# Minibinder variants against a YggL family protein

The target was a YggL family protein from Limnobacter.

Target sequence: MYAPNKQRSRRLRKKLHIGEFQEMGFEFEAELEAPTELKVQESLVDAFLSEVVEPRSLTFGGWITGGFIASYGPGFVSEKDREAINEWLVRRPELKNIHVGSLVDAWYPPSRD

Starting binder: PRTIRFPVYIKGKREELEIPEELFLEMFEALRENPDLGAEESRAEMLKRGYSAFEAPLARQMVRRLQ

This is the structural model for those sequences.
């Protein structure tokens, strides 16, 4: 089911996110330490993006309380990326209860049969 | 099928990703029924229902923002 279809055109593989265009990612979750103004939450997201997400060529969908992280462009998300995200989040005094999930295929996660 | 828009950030630019409204509603009901359902558990449930690993965490955060 997950095997790349090497007989498909490159354009089709790119559109379907398979083969060399597979995207790996992981989720994270965090809680705000206290009730927090939206402007402060926006500033935390900006810092998250500039300090760890962008330098590692990652993409991020979500908010400071959680979301999904994936690779931007060629390459794959690694365990080092996962660790860097976790370290950044746990160092925020504004956040608590940090959890960073395991790496998964963002589009076609494996079956656990 | 209706979708709702959710922000993603690529190279410092805000882009929007559409996720199914049905996914949001199903996540809302799952968390309402079991408020202690964690991130991985809710994602696993939505994967069983055919949603992607990318979409489920976004829907979860949208539901959490309503609380």
């Amino acid at each position: 089911m997950y095997a790349p279809n090497k007989q498909r055109s490159r354009r089709l593989r790119k559109k379907l996110h398979i083969g060399e265009f597979q995207e790996m990612g992981f989720e994270f979750e965090a809680e705000l330490e206290a009730p927090t103004e939206l402007k402060v939450q926006e500033s935390l997201v900006d810092a998250f993006l500039s300090e760890v997400v962008e330098p590692r060529s990652l993409t991020f969908g979500g908010w400071i309380t959680g979301g999904f992280i994936a690779s931007y462009g060629p390459g794959f998300v690694s365990e080092k990326d996962r660790e860097a995200i976790n370290e950044w989040l746990v160092r925020r005094p504004e956040l608590k209860n940090i959890h960073v999930g395991s790496l998964v295929d963002a589009w076609y996660p494996p079956s656990r049969d | 099928p209706r979708t709702i828009r959710f922000p993603v950030y690529i190279k410092g630019k805000r882009e929007e990703l559409e996720i199914p409204e049905e996914l949001f509603l199903e996540m809302f009901e799952a968390l309402r029924e079991n408020p202690d359902l964690g991130a991985e558990e809710s994602r696993a449930e939505m994967l069983k229902r055919g949603y992607s690993a990318f979409e489920a965490p976004l829907a979860r955060q949208m539901v959490r923002r309503l609380q």

All structures and outcomes here were computed with a structural model and, though plausible, have not been measured.

## 1. Positions 54 and 65

The first variant changed binder phenylalanine 54 to glycine and arginine 65 to asparagine, both in helix 3. Phe54 had rested against target Phe68 and Ala106, and Arg65 against target Trp63. The pair underperformed the starting design in silico. No reliable pose emerged, perhaps because the smaller residues left those hydrophobic surfaces uncovered.

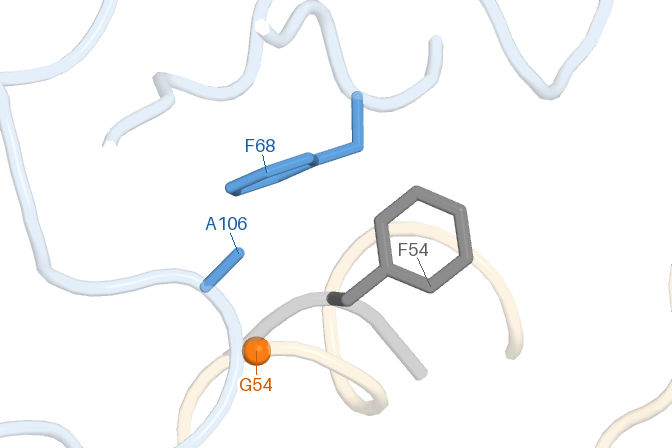
Phenylalanine 54 (gray) to glycine (orange), overlaid on the earlier pose, with target Phe68 and Ala106 (blue). Dashes in these pictures mark polar contacts in a single prediction; the text follows the consensus of the predictions, so the two can differ.

## 2. Positions 54 and 58

Binder phenylalanine 54 went to valine and leucine 58 to glutamate. The former had touched target Phe68 and Ala106, the latter target Gly61. The calculation disfavored this variant and left its placement uncertain. Losing the ring or burying a charge could have been responsible.

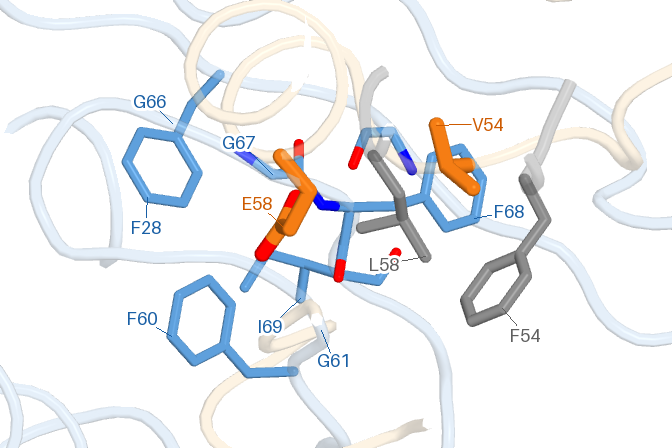
Phenylalanine 54 to valine and leucine 58 to glutamate, overlaid on the earlier pose near target Gly61 and Phe68.

## 3. Positions 57 and 60

In binder helix 3, proline 57 was changed to glutamate and arginine 60 to glutamine. Pro57 had lain against target Glu27, while Arg60 had formed a salt bridge with target Glu29. Predicted affinity was lower, with no dependable pose. Both replacements made the helix more negative, which probably suited this acidic target strand poorly.

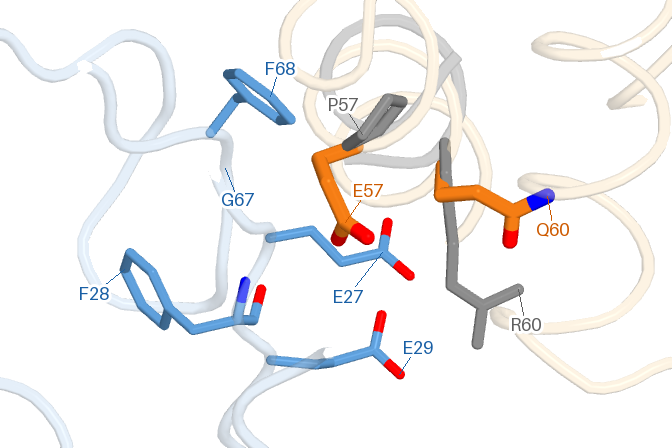
Proline 57 to glutamate and arginine 60 to glutamine, superimposed on the earlier pose beside target Glu27 and Glu29.

## 4. Position 60

Binder arginine 60, the partner of target Glu29, was changed to phenylalanine alone. This variant was predicted to bind worse than the starting design and could not be placed with confidence. An aromatic ring cannot form the salt bridge, a likely cause.

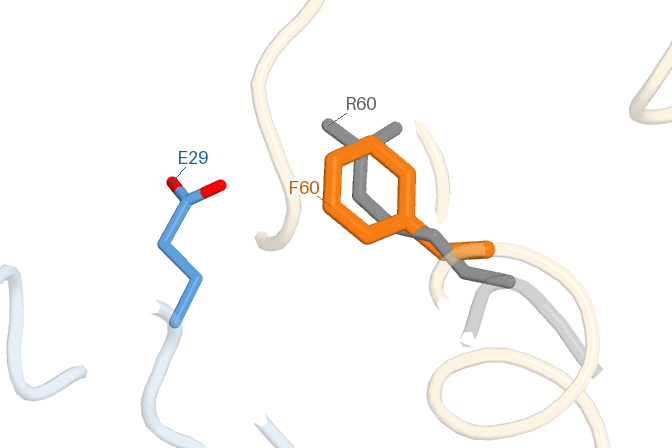
Arginine 60 to phenylalanine, with target Glu29.

## 5. Positions 14 and 47

The binder replacements were arginine 14 to glycine in strand 2 and leucine 47 to glutamate in helix 2. Arg14 had only grazed target Trp63, and Leu47 had leaned on target Pro109. The calculation favored the pair, which became the best design so far.

Gly14 made no lasting contact, and Glu47 stayed against target Pro109. Binder Ser52 now met target Trp107 and hydrogen-bonded to its backbone, while binder Ile10 lost target Tyr72. A better fit along the target's Trp107 loop may have helped, though this variant did not separate the replacements.

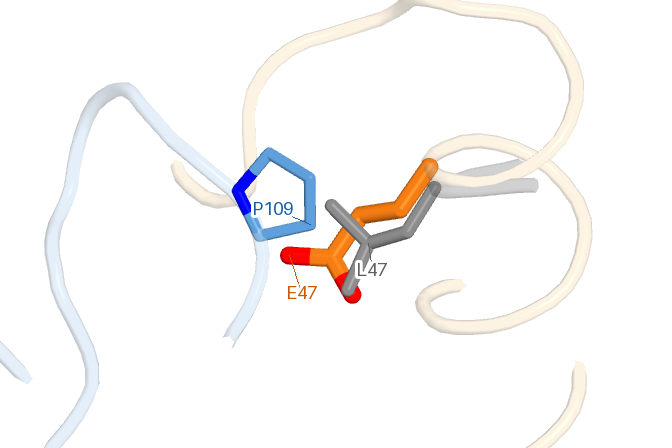
Leucine 47 to glutamate, with target Pro109.

## 6. Positions 53 and 64

Binder alanine 53 went to glycine and arginine 64 to leucine. Ala53, in a loop, had shared a backbone hydrogen bond with target Ala106. Arg64, in helix 3, had paired with target Glu29 and hydrogen-bonded to the backbone of target Ala30 and Thr65. The result was computed to be strongly unfavorable, without a trustworthy pose. Leucine could not supply those polar bonds, and glycine may have loosened the loop.

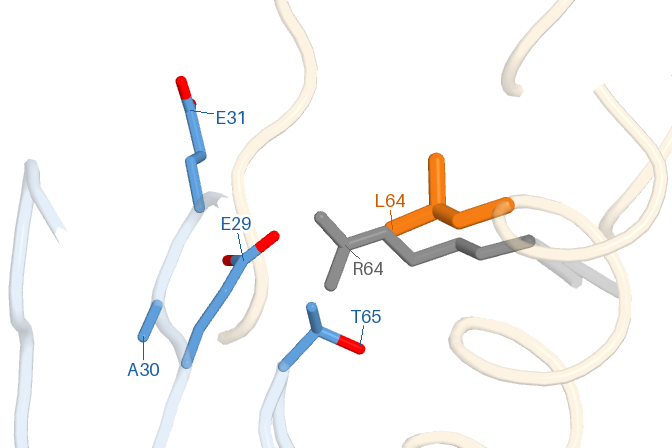
Arginine 64 to leucine, with target Glu29, Ala30 and Thr65.

## 7. Positions 42 and 57

This variant changed binder serine 42 to alanine and proline 57 to alanine. Ser42, in helix 2, had no regular partner, whereas Pro57 had touched target Glu27 and Gly67. Predicted affinity was essentially unchanged, and the pair was not kept. Ala57 met target Glu27 and Phe68, while binder Ser52 and Gln61 lost hydrogen bonds to target Trp107 and Thr65, respectively. Gains and losses may have balanced.

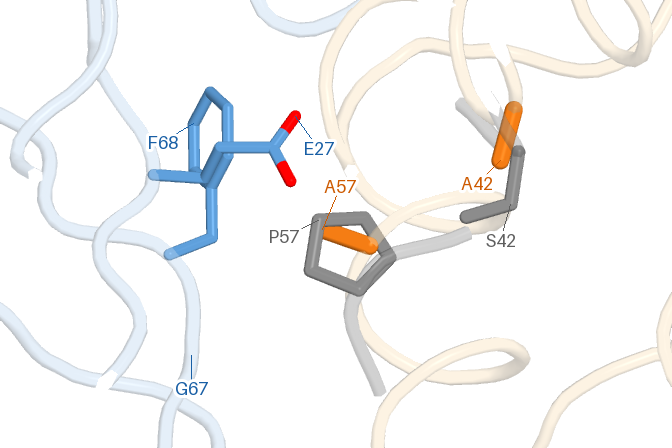
Proline 57 to alanine and serine 42 to alanine, with target Glu27, Gly67 and Phe68.

## 8. Position 61

Binder glutamine 61 was changed to methionine. From helix 3, it had hydrogen-bonded to target Glu29 and Thr65 and lain against target Gly66. The variant underperformed by a wide margin in silico, and its pose was unresolved. Methionine is similar in size but lacks the amide, suggesting that the hydrogen bonds mattered.

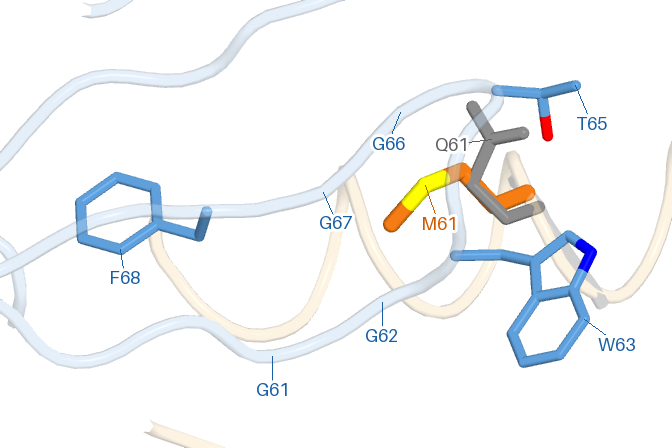
Glutamine 61 to methionine, overlaid on the earlier pose near target Trp63, Thr65 and Gly66.

## 9. Positions 14 and 44

Binder glycine 14 was returned to arginine, and alanine 44, in helix 2, went to arginine. Neither had been in steady contact with the target. Predicted affinity was much higher, making this the best design so far.

Neither arginine found a consistent partner. Elsewhere, binder Pro7 regained a backbone hydrogen bond with target Gly62, and binder Ile10 again met target Tyr72, although some other packing was lost. Added positive charge may have complemented the acidic site, but the contacts did not establish a cause or single out either replacement.

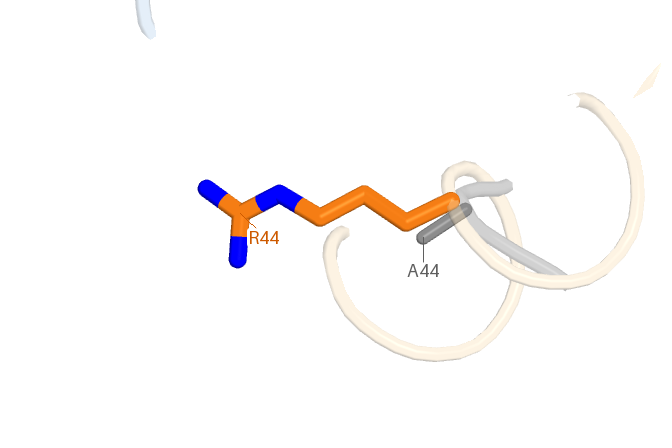
Alanine 44 to arginine, with no target residue near enough to draw.

## 10. Positions 61 and 62

The next replacements were binder glutamine 61 to proline and methionine 62 to histidine. Both had touched target Trp63, and Gln61 had also bonded to target Glu29. The calculation strongly disfavored them and gave no reliable pose. Proline removed the amide and probably distorted helix 3, while histidine may have packed less well.

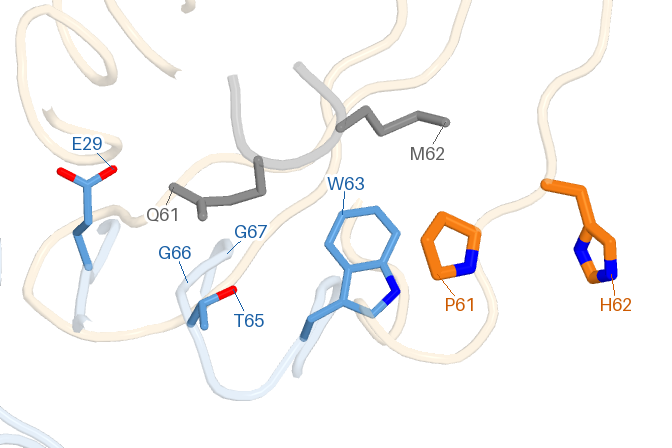
Glutamine 61 to proline and methionine 62 to histidine, overlaid on the earlier pose near target Glu29 and Trp63.

## 11. Positions 57 and 60

Binder proline 57 went to alanine and arginine 60 to phenylalanine. They had contacted target Glu27 and Glu29, respectively. This combination was predicted to bind far worse than the best design so far. Its placement was uncertain, and losing the salt bridge plausibly contributed.

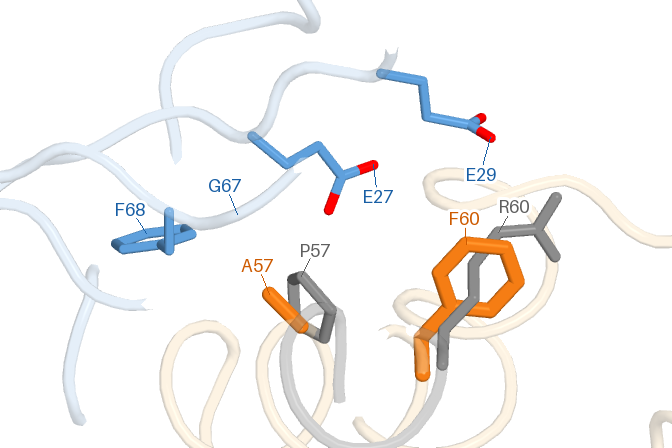
Proline 57 to alanine and arginine 60 to phenylalanine, with target Glu27 and Glu29.

## 12. Positions 26 and 61

This variant changed binder glutamate 26 to phenylalanine and glutamine 61 to proline. Glu26, in helix 1, had no persistent target contact, while Gln61 had engaged target Glu29, Trp63 and Gly66. Predicted affinity was far lower, and no convincing pose appeared. Proline within helix 3 was again a suspect, although it was never tested alone.

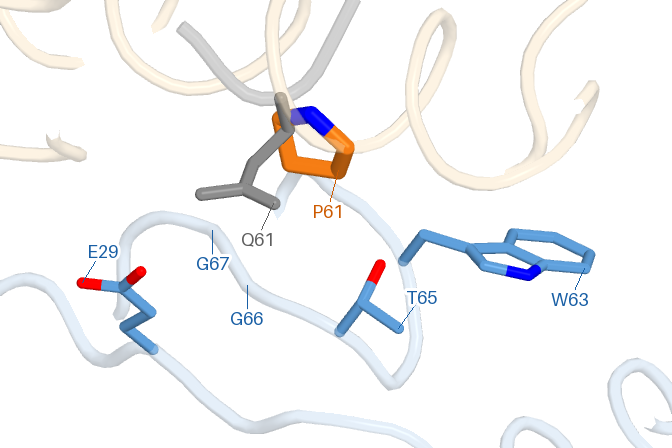
Glutamine 61 to proline, with target Glu29, Trp63 and Gly66.

## 13. Position 60

The replacement of binder arginine 60 to phenylalanine was repeated alone, now in the best design so far, where Arg60 still paired with target Glu29. It was computed to be highly unfavorable, again with no settled pose. That supported a need for the charge pair in both backgrounds.

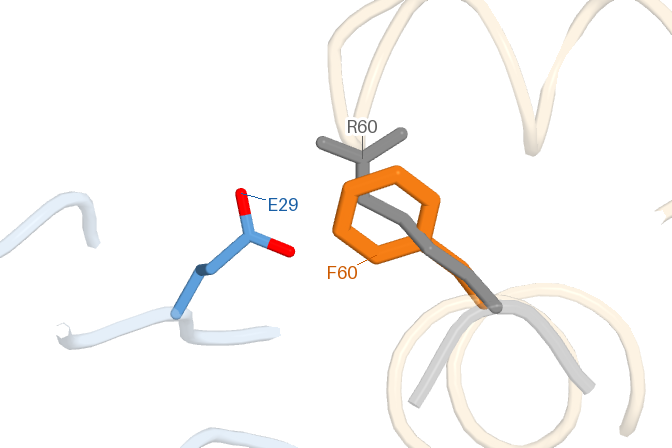
Arginine 60 to phenylalanine, superimposed on the earlier pose beside target Glu29.

## 14. Positions 43 and 47

In binder helix 2, arginine 43 went to histidine and glutamate 47 to threonine. Arg43 had formed a salt bridge with target Glu27, and Glu47 had touched target Pro109. In silico, the variant underperformed badly.

His43 offered target Glu27 a hydrogen bond in place of the salt bridge, and Thr47 still met target Pro109. Binder Arg44 came against the like-charged target Arg112. Weaker attraction and new repulsion may both have counted.

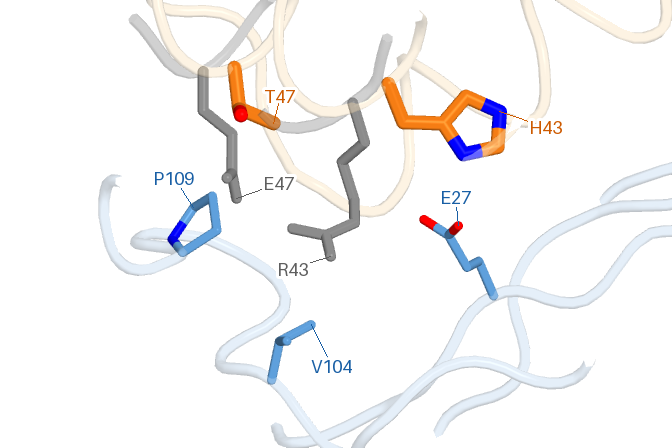
Arginine 43 to histidine and glutamate 47 to threonine, with target Glu27, Val104 and Pro109.

## 15. Position 57

Binder proline 57, resting on target Glu27, was changed to alanine by itself. The calculation disfavored it. Ala57 touched target Phe68 instead, and binder Gln61 and Met62 lost target Trp63, suggesting that helix 3 had shifted. Because variant 7 had tolerated this alanine, its cost seemed to depend on the surrounding sequence.

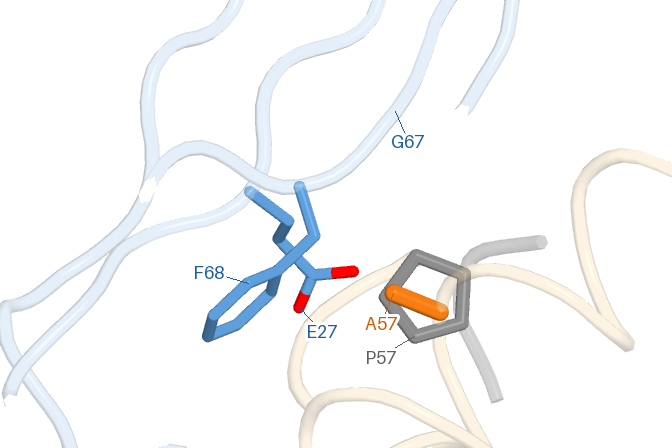
Proline 57 to alanine, with target Glu27, Gly67 and Phe68.

## 16. Positions 47 and 54

Binder glutamate 47 went to leucine and phenylalanine 54 to lysine. Glu47 had met target Pro109, and Phe54 had nestled among target Phe68, Ala106 and Trp107. The variant was predicted to bind much worse. It adopted a different pose, with Leu47 on target Trp107 and Lys54 on target Tyr72. Lysine probably suited the hydrophobic patch poorly, though leucine may have shared the cost.

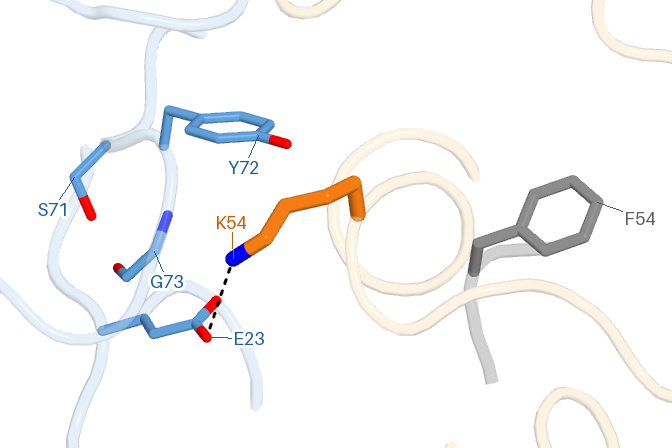
Phenylalanine 54 to lysine, with the old binder overlaid on the new pose near target Glu23 and Tyr72.

## 17. Position 17

In binder strand 2, leucine 17, which had no sustained target contact, was changed to methionine. This variant outperformed its parent in silico and became the best design so far. Met17 likewise lacked a steady partner, but binder Phe6 gained contact with target Gly61. Any benefit was presumably indirect, perhaps through packing within the binder.

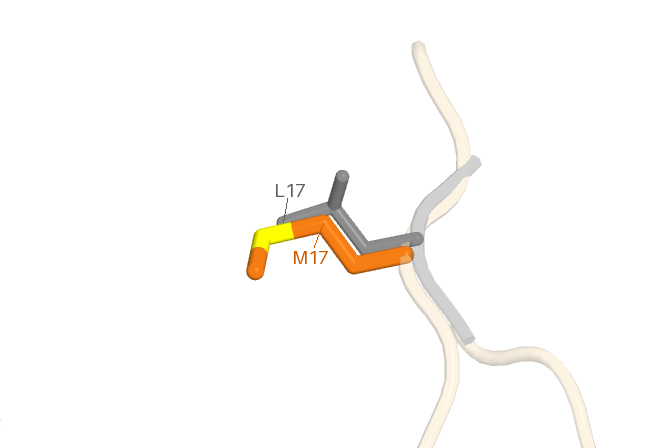
Leucine 17 to methionine, with no target residue close enough to show.

## 18. Position 47

Binder glutamate 47, lying against target Pro109, was returned to leucine alone. Predicted affinity was far lower. Leu47 kept that contact, but binder Phe6 and Pro7 lost target Trp63. This isolated a preference for glutamate over leucine that the local packing did not explain. Attraction to nearby target Arg112 was possible, although no salt bridge was seen.

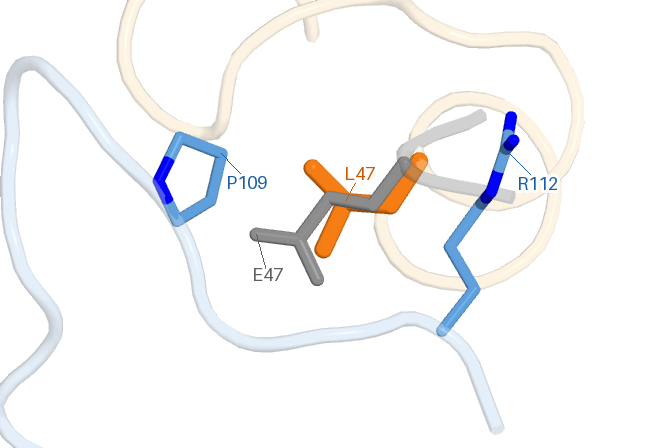
Glutamate 47 to leucine, with target Pro109 and Arg112.

## The final design

Variant 17 was the best overall, with a confidently modelled interface and much higher predicted affinity than the start. It carried leucine 17 to methionine, alanine 44 to arginine and leucine 47 to glutamate.

Final binder: PRTIRFPVYIKGKREEMEIPEELFLEMFEALRENPDLGAEESRREMEKRGYSAFEAPLARQMVRRLQ

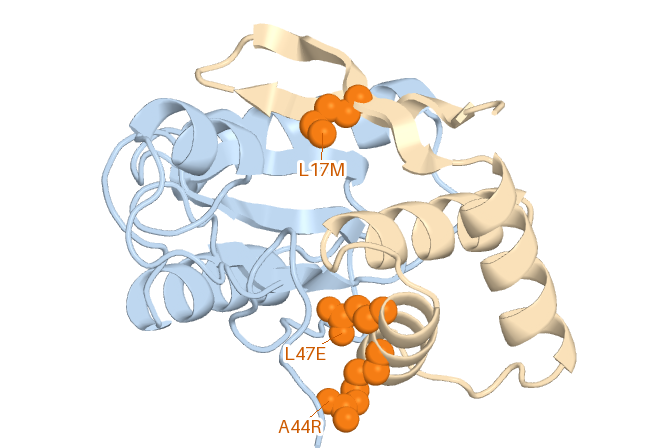
The final complex, with the target pale blue, the binder pale orange and side chains that differ from the start as orange spheres.

## What the target wants from a binder

The predictions favored positive and polar side chains facing the target's acidic strand: binder Arg43 at target Glu27, and binder Arg60, Gln61 and Arg64 around target Glu29. They also favored aromatic binder Phe54 against target Phe68, Ala106 and Trp107. Positions 60 and 61 were tested singly, whereas the evidence for 43, 54 and 64 came from paired replacements.

Binder strand 1, never varied, made backbone hydrogen bonds from Pro7 and Tyr9 to target Gly62 and Phe60. Elsewhere in the binder, the calculation preferred Glu47, Pro57, Met17 and the pairing of Arg14 with Arg44. It disfavored variants that put hydrophobic residues in place of the partners of target Glu29, removed the ring at binder position 54, added glutamate at 57 or 58, placed proline at 61, or restored leucine at 47.